Substitutions in an antibody Fv against a winged helix-turn-helix protein

The surface covered by the binder lay across helices, loops and a short stretch of strand on a winged helix-turn-helix domain-containing protein from Faecalibacillus faecis. It mixed aromatic and aliphatic side chains with charges of both signs. All structures and binding outcomes here were computed, and none was checked by experiment.

Target sequence: MNDRLNDRLNDRLNDRLNDRLNDRLNSSMKGILEQLYIDPGYSVTELSKLLGISRTTVSNSIKKLKNQGIIERVGNNKKGYWKIKR

Starting Fv: VH: QVQLQQSGPGLVKPSQTLSLTCGISGDSISSSAAAWNWLRQSPSRGLEWLGRTRYLGGVENDYAVSMKSRITINPDTSRNQFSLQLNSVTPEDTAVYYCARMATSSYLASTGDGHVWGRGTLVTVSS VL: QSVLTQPPSASGTPGQRVTISCSGSSSNLGRRIVNWYQQVPGKPPKLLIYYNDSRPSGVSDRFSGSKSGTSASLAISGLQSEDEADYYCEAFDFSILAFVFGGGTKLTVL

The two are predicted to dock like this:
Amino acid sequence: MNDRLNDRLNDRLNDRLNDRLNDRLNSSMKGILEQLYIDPGYSVTELSKLLGISRTTVSNSIKKLKNQGIIERVGNNKKGYWKIKR
Amino acid sequence: QVQLQQSGPGLVKPSQTLSLTCGISGDSISSSAAAWNWLRQSPSRGLEWLGRTRYLGGVENDYAVSMKSRITINPDTSRNQFSLQLNSVTPEDTAVYYCARMATSSYLASTGDGHVWGRGTLVTVSS
Amino acid sequence: QSVLTQPPSASGTPGQRVTISCSGSSSNLGRRIVNWYQQVPGKPPKLLIYYNDSRPSGVSDRFSGSKSGTSASLAISGLQSEDEADYYCEAFDFSILAFVFGGGTKLTVL
Repeated sequence: MNDRLNDRLNDRLNDRLNDRLNDRLNSSMKGILEQLYIDPGYSVTELSKLLGISRTTVSNSIKKLKNQGIIERVGNNKKGYWKIKR
Repeated sequence: QVQLQQSGPGLVKPSQTLSLTCGISGDSISSSAAAWNWLRQSPSRGLEWLGRTRYLGGVENDYAVSMKSRITINPDTSRNQFSLQLNSVTPEDTAVYYCARMATSSYLASTGDGHVWGRGTLVTVSS
Repeated sequence: QSVLTQPPSASGTPGQRVTISCSGSSSNLGRRIVNWYQQVPGKPPKLLIYYNDSRPSGVSDRFSGSKSGTSASLAISGLQSEDEADYYCEAFDFSILAFVFGGGTKLTVL
């Protein structure tokens, strides 16, 4: 049972790297998804440092990912996180 | 202060299931600020991450690929604990097993609180 | 065989600076994120450095981390006898979807 759920998360990560998803997402958006899989609580500042891109680019990429239904914000600023939607 | 209390048998026979439990005090297993991990350490393999359970709008479990055919991690919110079951053990599974609360990077940055580890449980797999 | 490679031992005298290396690969996307742990014999590991170069509360500023490409380094300045311990680097590996550790470095204070 837990293997199936973990396999779905791995499949979602692989889908983000699939040709169809790669065609829809730029490199900043893909990088953000990879980091949020590791730690869904990364801040805009942390993602900016991790990816070597500006905080404005991170914020805009998060907005795009959210507007496309790929991620959603859950919880508050201190204890909140970005959930990768299935 | 968050503390983790490990329990479970220290001797398991080959082909049986290793079962361990980690109780949590000072935090809730359903907290989104952390993930609840099982790891192990042996002289031959060093430190190994086995998997984690975390609450991300529901229970989310992640397992190391090498382990996922044999491992189950179950949270129990009513008892504020989480368990490890490792099936079909061999002597190569002999190790000190740790449970650990590993805080998200943003929680670490805002509070300065590091990770919290259980004291460890030596599990020997032997006939 | 550890996915992350560390020297098995390091040594220094009190007051010196010692560095411990950690070498990985491109599949450990944590080359931007390396965590370091200190383990005193008989105790569980303790988080020493997170996010490549950040310290949790209560960790001395004598400990510093750095990362370049697929390599990372832990530096310990002003070496003290209490620093004698095992040190592990840790990163996430996307090829096996697991957090992976180095083999550990036993630091001896002479």

Binder residues are marked heavy or light and numbered sequentially along each chain. Each variant was built on the template, meaning the best design up to that point.

The first variant combined heavy S106T in CDR-H3 with light Y51I/D53E in CDR-L2. The starting Fv had no reliable placement on the target, so the old residues had no assignable contacts. The predicted interaction kept about the strength of the template. The placement remained uncertain, and the substitutions were dropped.

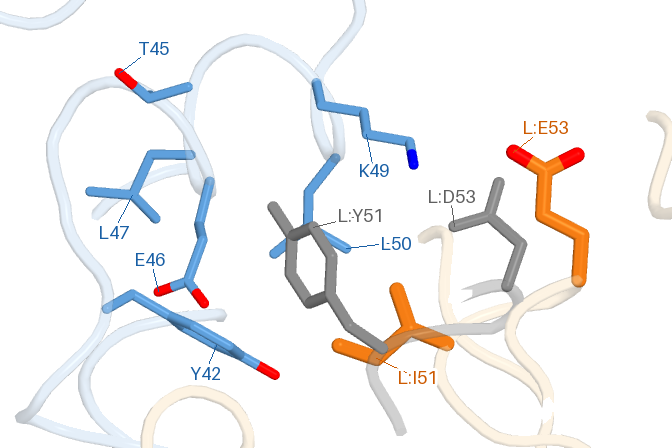
Light Y51I/D53E near target Tyr42, Glu46, Lys49 and Leu50, with old side chains gray, new ones orange and target residues blue. The close-ups each come from a single predicted structure, whose polar contacts are dashed; only those that persist from model to model count as bonds in the text.

Light F92L exchanged a CDR-L3 ring, its partners unknown, for a branched aliphatic side chain. The binder was predicted to hold the target more loosely than the template did. Neither model was settled enough to show why.

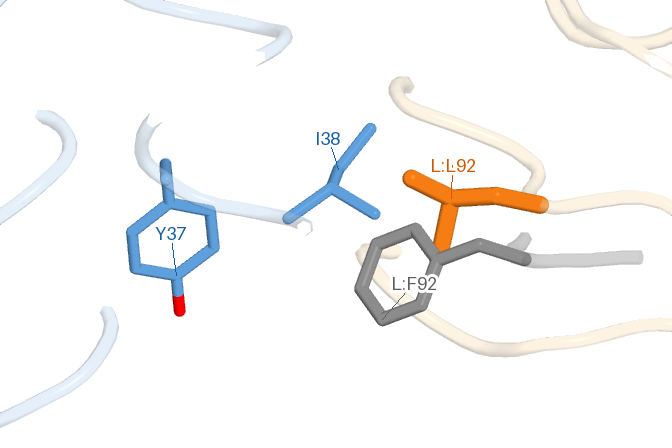
Light F92L beside target Tyr37 and Ile38.

Light D53F put an aromatic ring in place of a CDR-L2 carboxylate, again without defined contacts. The expected effect was neither stronger nor weaker binding. The complex stayed unresolved, and light Asp53 was retained.

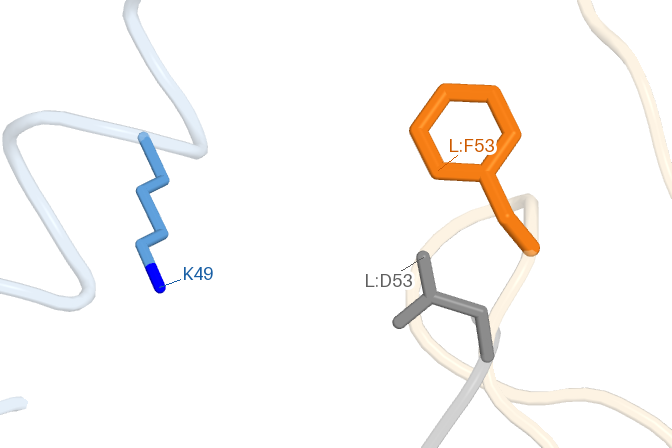
Light D53F beside target Lys49.

Heavy L56P replaced a CDR-H2 leucine whose contacts could not be assigned. The modelled association was disfavored relative to the template. Proline restricts the backbone and may have distorted the loop, though there was no dependable structure to confirm this.

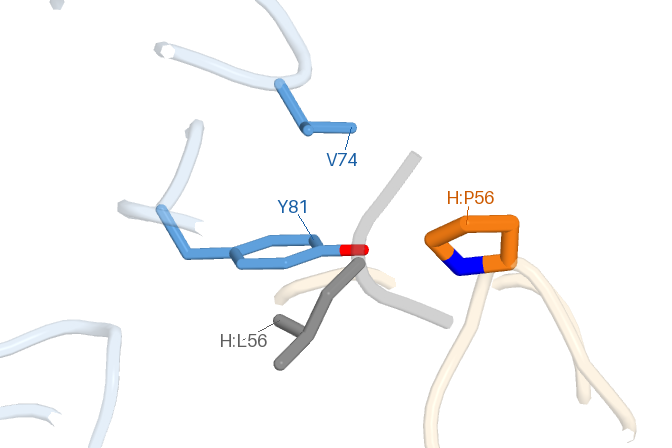
Heavy L56P near target Val74 and Tyr81, with the old binder laid onto the new pose.

Light L97M changed a CDR-L3 leucine that also lacked known partners. The predicted interaction gained strength, and this variant became the template. The Fv now had a defined placement, with light Met97 against target Leu9, Asn10 and Tyr37. The longer, flexible methionine may have fitted this helical surface better than a branched leucine.

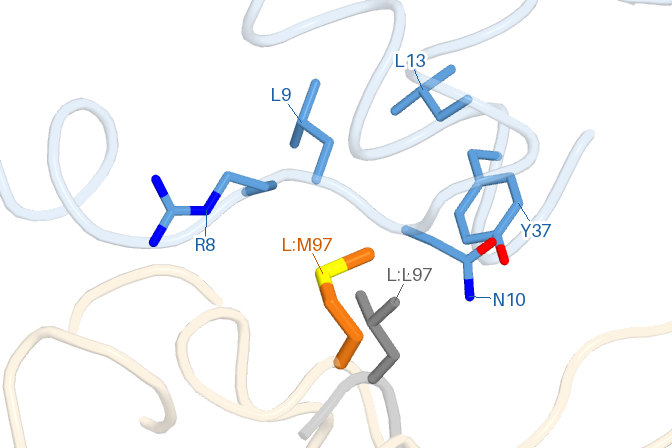
Light L97M among target Leu9, Asn10, Leu13 and Tyr37.

Light R32S shortened a CDR-L1 arginine that hydrogen-bonded to target Gln35 and Tyr42 and leaned on Ile38. The binder was predicted to hold on more tightly than the template, and the substitution was kept. The serine only grazed target Leu50, so its contacts did not explain the gain. The bulky arginine may have been costly to accommodate.

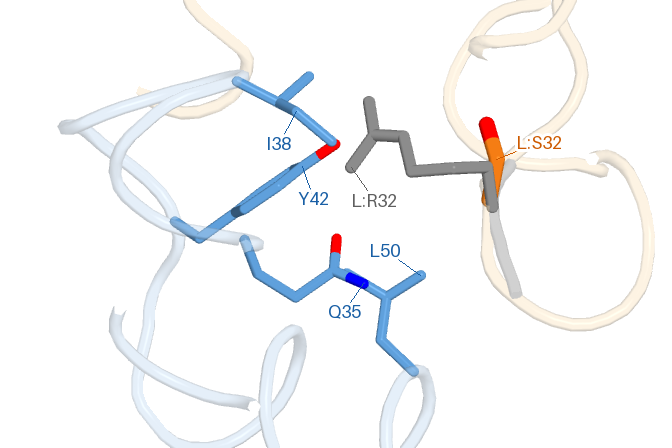
Light R32S with target Gln35, Ile38, Tyr42 and Leu50.

Heavy S31A removed the hydroxyl from a CDR-H1 serine with no lasting target contact. The computed effect was stronger binding, and it was carried forward. The alanine made no steady contact either, but heavy Ala33 replaced heavy Ser32 against target Tyr81. Heavy Ser106 gained a hydrogen bond to the target Gly80 backbone, and heavy Ser110 met target Lys78. The benefit was probably indirect.

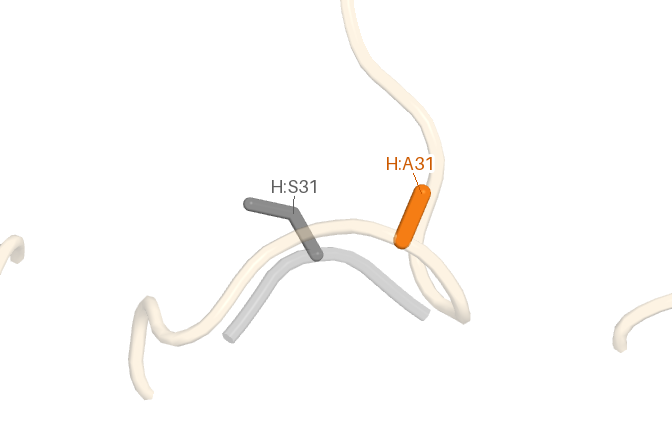
Heavy S31A, with the old binder laid onto the new pose and no target residue near enough to draw.

Heavy Y107K came together with light S32N/I33F. Heavy Tyr107 had rested on target Lys79, while light Ser32 brushed target Leu50 and light Ile33 packed against it. The modelled association was favored over the template, and all three were adopted. Heavy Lys107 stayed on target Lys79, light Asn32 hydrogen-bonded to target Gln35, and light Phe33 spread across target Tyr42, Glu46, Lys49 and Leu50. Heavy Ser106 also bonded to the target Lys79 backbone, and light Phe94 reached target Glu34. Broader packing plausibly helped, but this variant alone could not apportion credit.

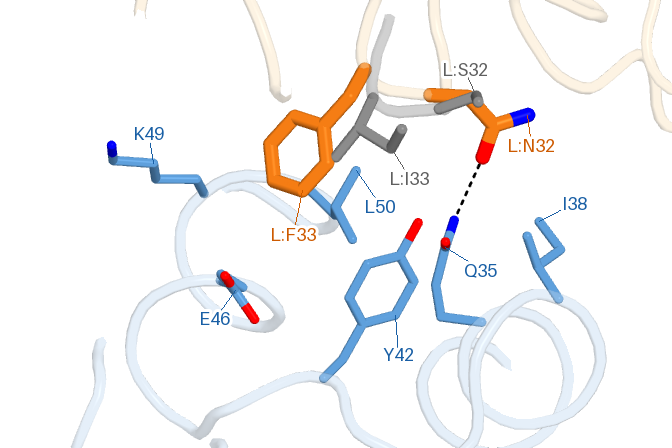
Light S32N/I33F with target Gln35, Tyr42, Glu46, Lys49 and Leu50.

Heavy N61S/K107S was paired with light F33M. The old residues had, respectively, skimmed target Arg12, lain against Lys79 and covered the patch from Tyr42 to Leu50. The predicted interaction lost strength against the template. Neither serine held a contact, and light Met33 only brushed target Tyr42 and Leu50. Light Tyr51 moved its hydrogen bond from target Asp39 to the Glu46 backbone. Thinner packing was a likely cause, though the three effects were not separable.

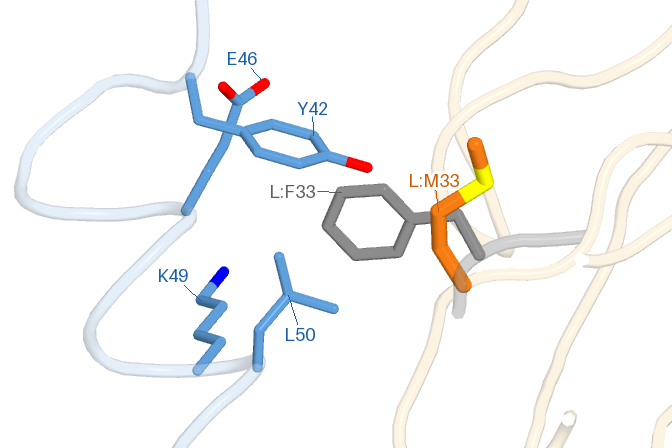
Light F33M against target Tyr42, Glu46, Lys49 and Leu50.

Heavy L56I moved the branch point of a side chain lying on target Pro40 and Tyr81. The binder was expected to hold on about as tightly as the template, which stayed unchanged. The isoleucine kept only target Tyr81, suggesting that this position's contact with Pro40 was dispensable.

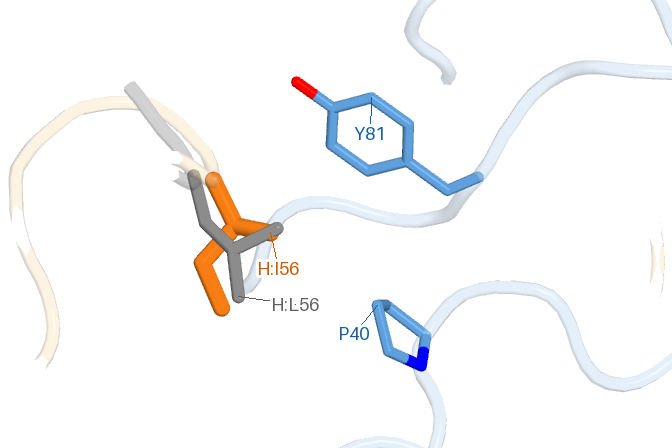
Heavy L56I beside target Pro40 and Tyr81.

Light F92L was tried again, now in a template where the phenylalanine sat against target Ile38. The predicted effect was much weaker binding. The Fv could no longer be placed reliably, which suggested that the ring supported more of the interface than its one partner implied.

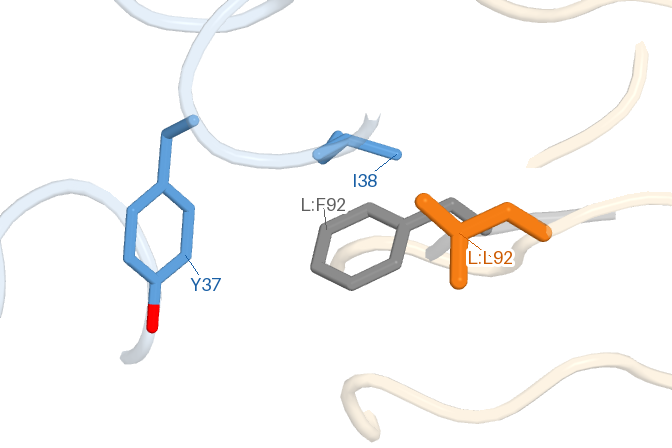
Light F92L near target Tyr37 and Ile38.

Heavy E60R was combined with light N32L/F99A. Heavy Glu60 had formed salt bridges with target Arg16 and Arg86, light Asn32 had bonded to target Gln35, and light Phe99 had pressed on target Ile38. The modelled association was strongly disfavored relative to the template, and no trustworthy placement remained. Charge repulsion, a missing hydrogen bond and lost packing could each have contributed.

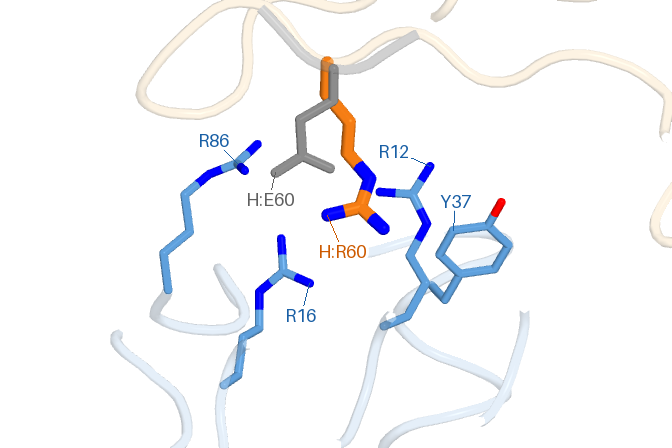
Heavy E60R near target Arg12, Arg16, Tyr37 and Arg86, with the variant laid onto the earlier design's pose.

Light F33I restored the original isoleucine where the ring covered target Tyr42, Glu46, Lys49 and Leu50. The computed interaction lost strength against the template. The isoleucine reached only target Leu50, and the hydrogen bonds from light Tyr51 to target Asp39 and from heavy Ser106 to the target Lys79 backbone disappeared. This reversion isolated the value of phenylalanine, whose broad face probably suited the patch better than an aliphatic chain.

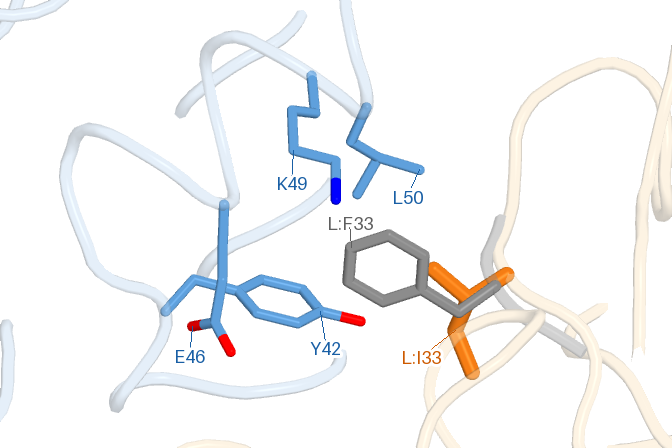
Light F33I with target Tyr42, Glu46, Lys49 and Leu50.

Heavy R52K/E60Q came with light Y51R. Heavy Arg52 had hydrogen-bonded to the backbone of target Tyr37 and Ile38, and heavy Glu60 had paired with target Arg16 and Arg86. Light Tyr51 had bonded to target Asp39 while touching Tyr42 and Glu46. The binder was predicted to hold on more loosely than the template. Heavy Lys52 lost steady contact, heavy Gln60 merely rested on target Tyr37, and heavy Ser106 lost its bonds to the target Gly41 and Lys79 backbone. A new salt bridge from light Arg51 to target Glu46 apparently did not compensate.

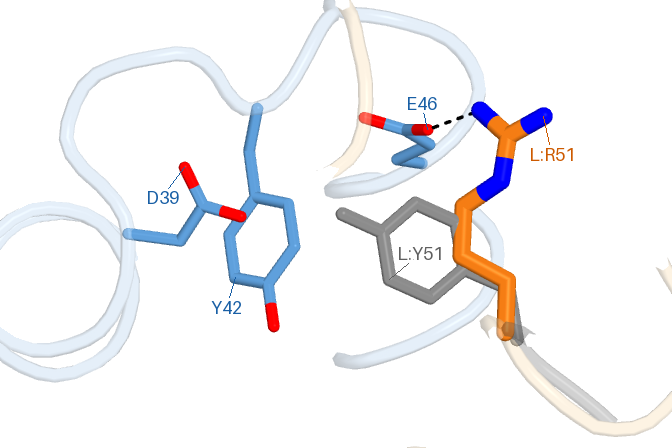
Light Y51R beside target Asp39, Tyr42 and Glu46.

Light F92S put a small polar residue where the ring met target Ile38. The expected effect was weaker binding. The serine still touched that isoleucine, but light Phe99 came away from it, and heavy Arg52 lost its bonds to the target backbone. The ring may therefore have braced its neighbors. Why serine cost less than leucine was unclear.

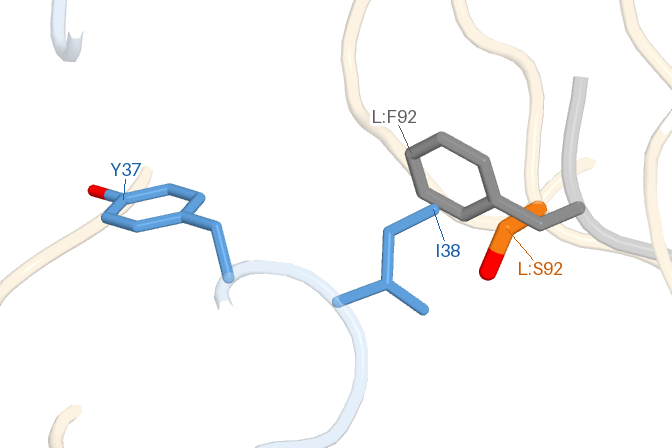
Light F92S beside target Tyr37 and Ile38.

Light F99Y added a hydroxyl to another CDR-L3 ring on target Ile38. The predicted association was heavily disfavored relative to the template. The tyrosine scarcely reached that residue, and heavy Ala33, Thr104 and Ser105 lost contacts with target Tyr81, Pro40 and Asp39, respectively. The hydroxyl may have lacked room or a polar partner and so shifted the heavy-chain loops.

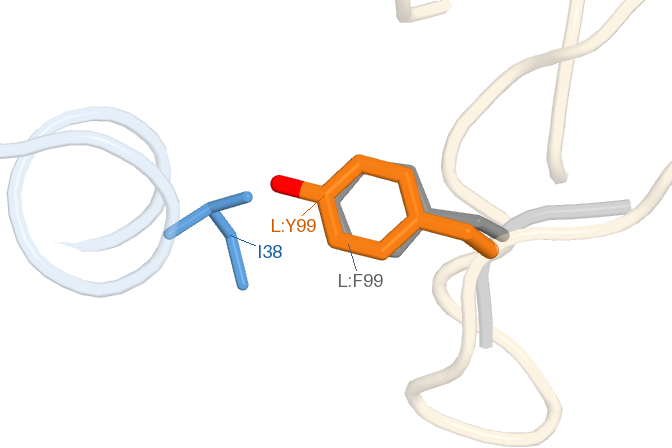
Light F99Y beside target Ile38.

The best design carried heavy S31A/Y107K and light R32N/I33F/L97M. Its interface was confidently modelled, and its predicted binding was far better than that of the starting Fv.

Final Fv: VH: QVQLQQSGPGLVKPSQTLSLTCGISGDSISASAAAWNWLRQSPSRGLEWLGRTRYLGGVENDYAVSMKSRITINPDTSRNQFSLQLNSVTPEDTAVYYCARMATSSKLASTGDGHVWGRGTLVTVSS VL: QSVLTQPPSASGTPGQRVTISCSGSSSNLGRNFVNWYQQVPGKPPKLLIYYNDSRPSGVSDRFSGSKSGTSASLAISGLQSEDEADYYCEAFDFSIMAFVFGGGTKLTVL

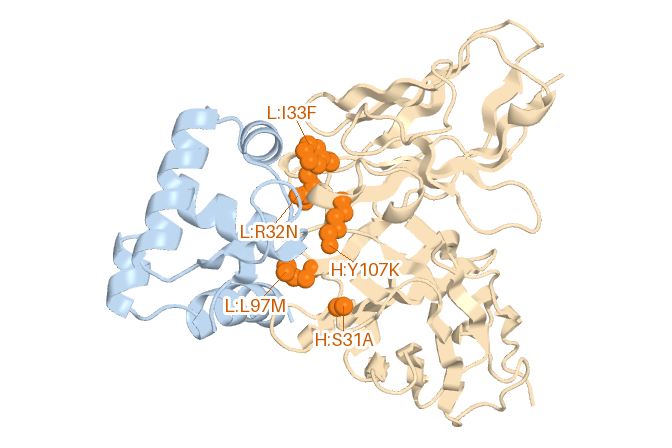
The whole final complex, with the target pale blue, the binder pale orange and side chains that differ from the start as orange spheres.

Overall, the predictions favored phenylalanines at light 92 and 99 around target Ile38, where the untested light Phe94 also packed. They favored another at light 33, across target Tyr42 and Leu50, and methionine at light 97, against target Leu9 and Tyr37. Alanine was preferred to serine at heavy 31, and heavy 56 accepted leucine or isoleucine. Light 32 did better with serine than arginine, and held asparagine in the best design.

The favored polar contacts were heavy Glu60 with target Arg16 and Arg86, heavy Arg52 and Ser106 with the target backbone, and light Tyr51 with target Asp39, although these positions were only changed in combinations. The predictions argued against replacing the rings at light 33 and 92, adding a hydroxyl at light 99, placing proline at heavy 56 and, less certainly, giving up the negative charge at heavy 60.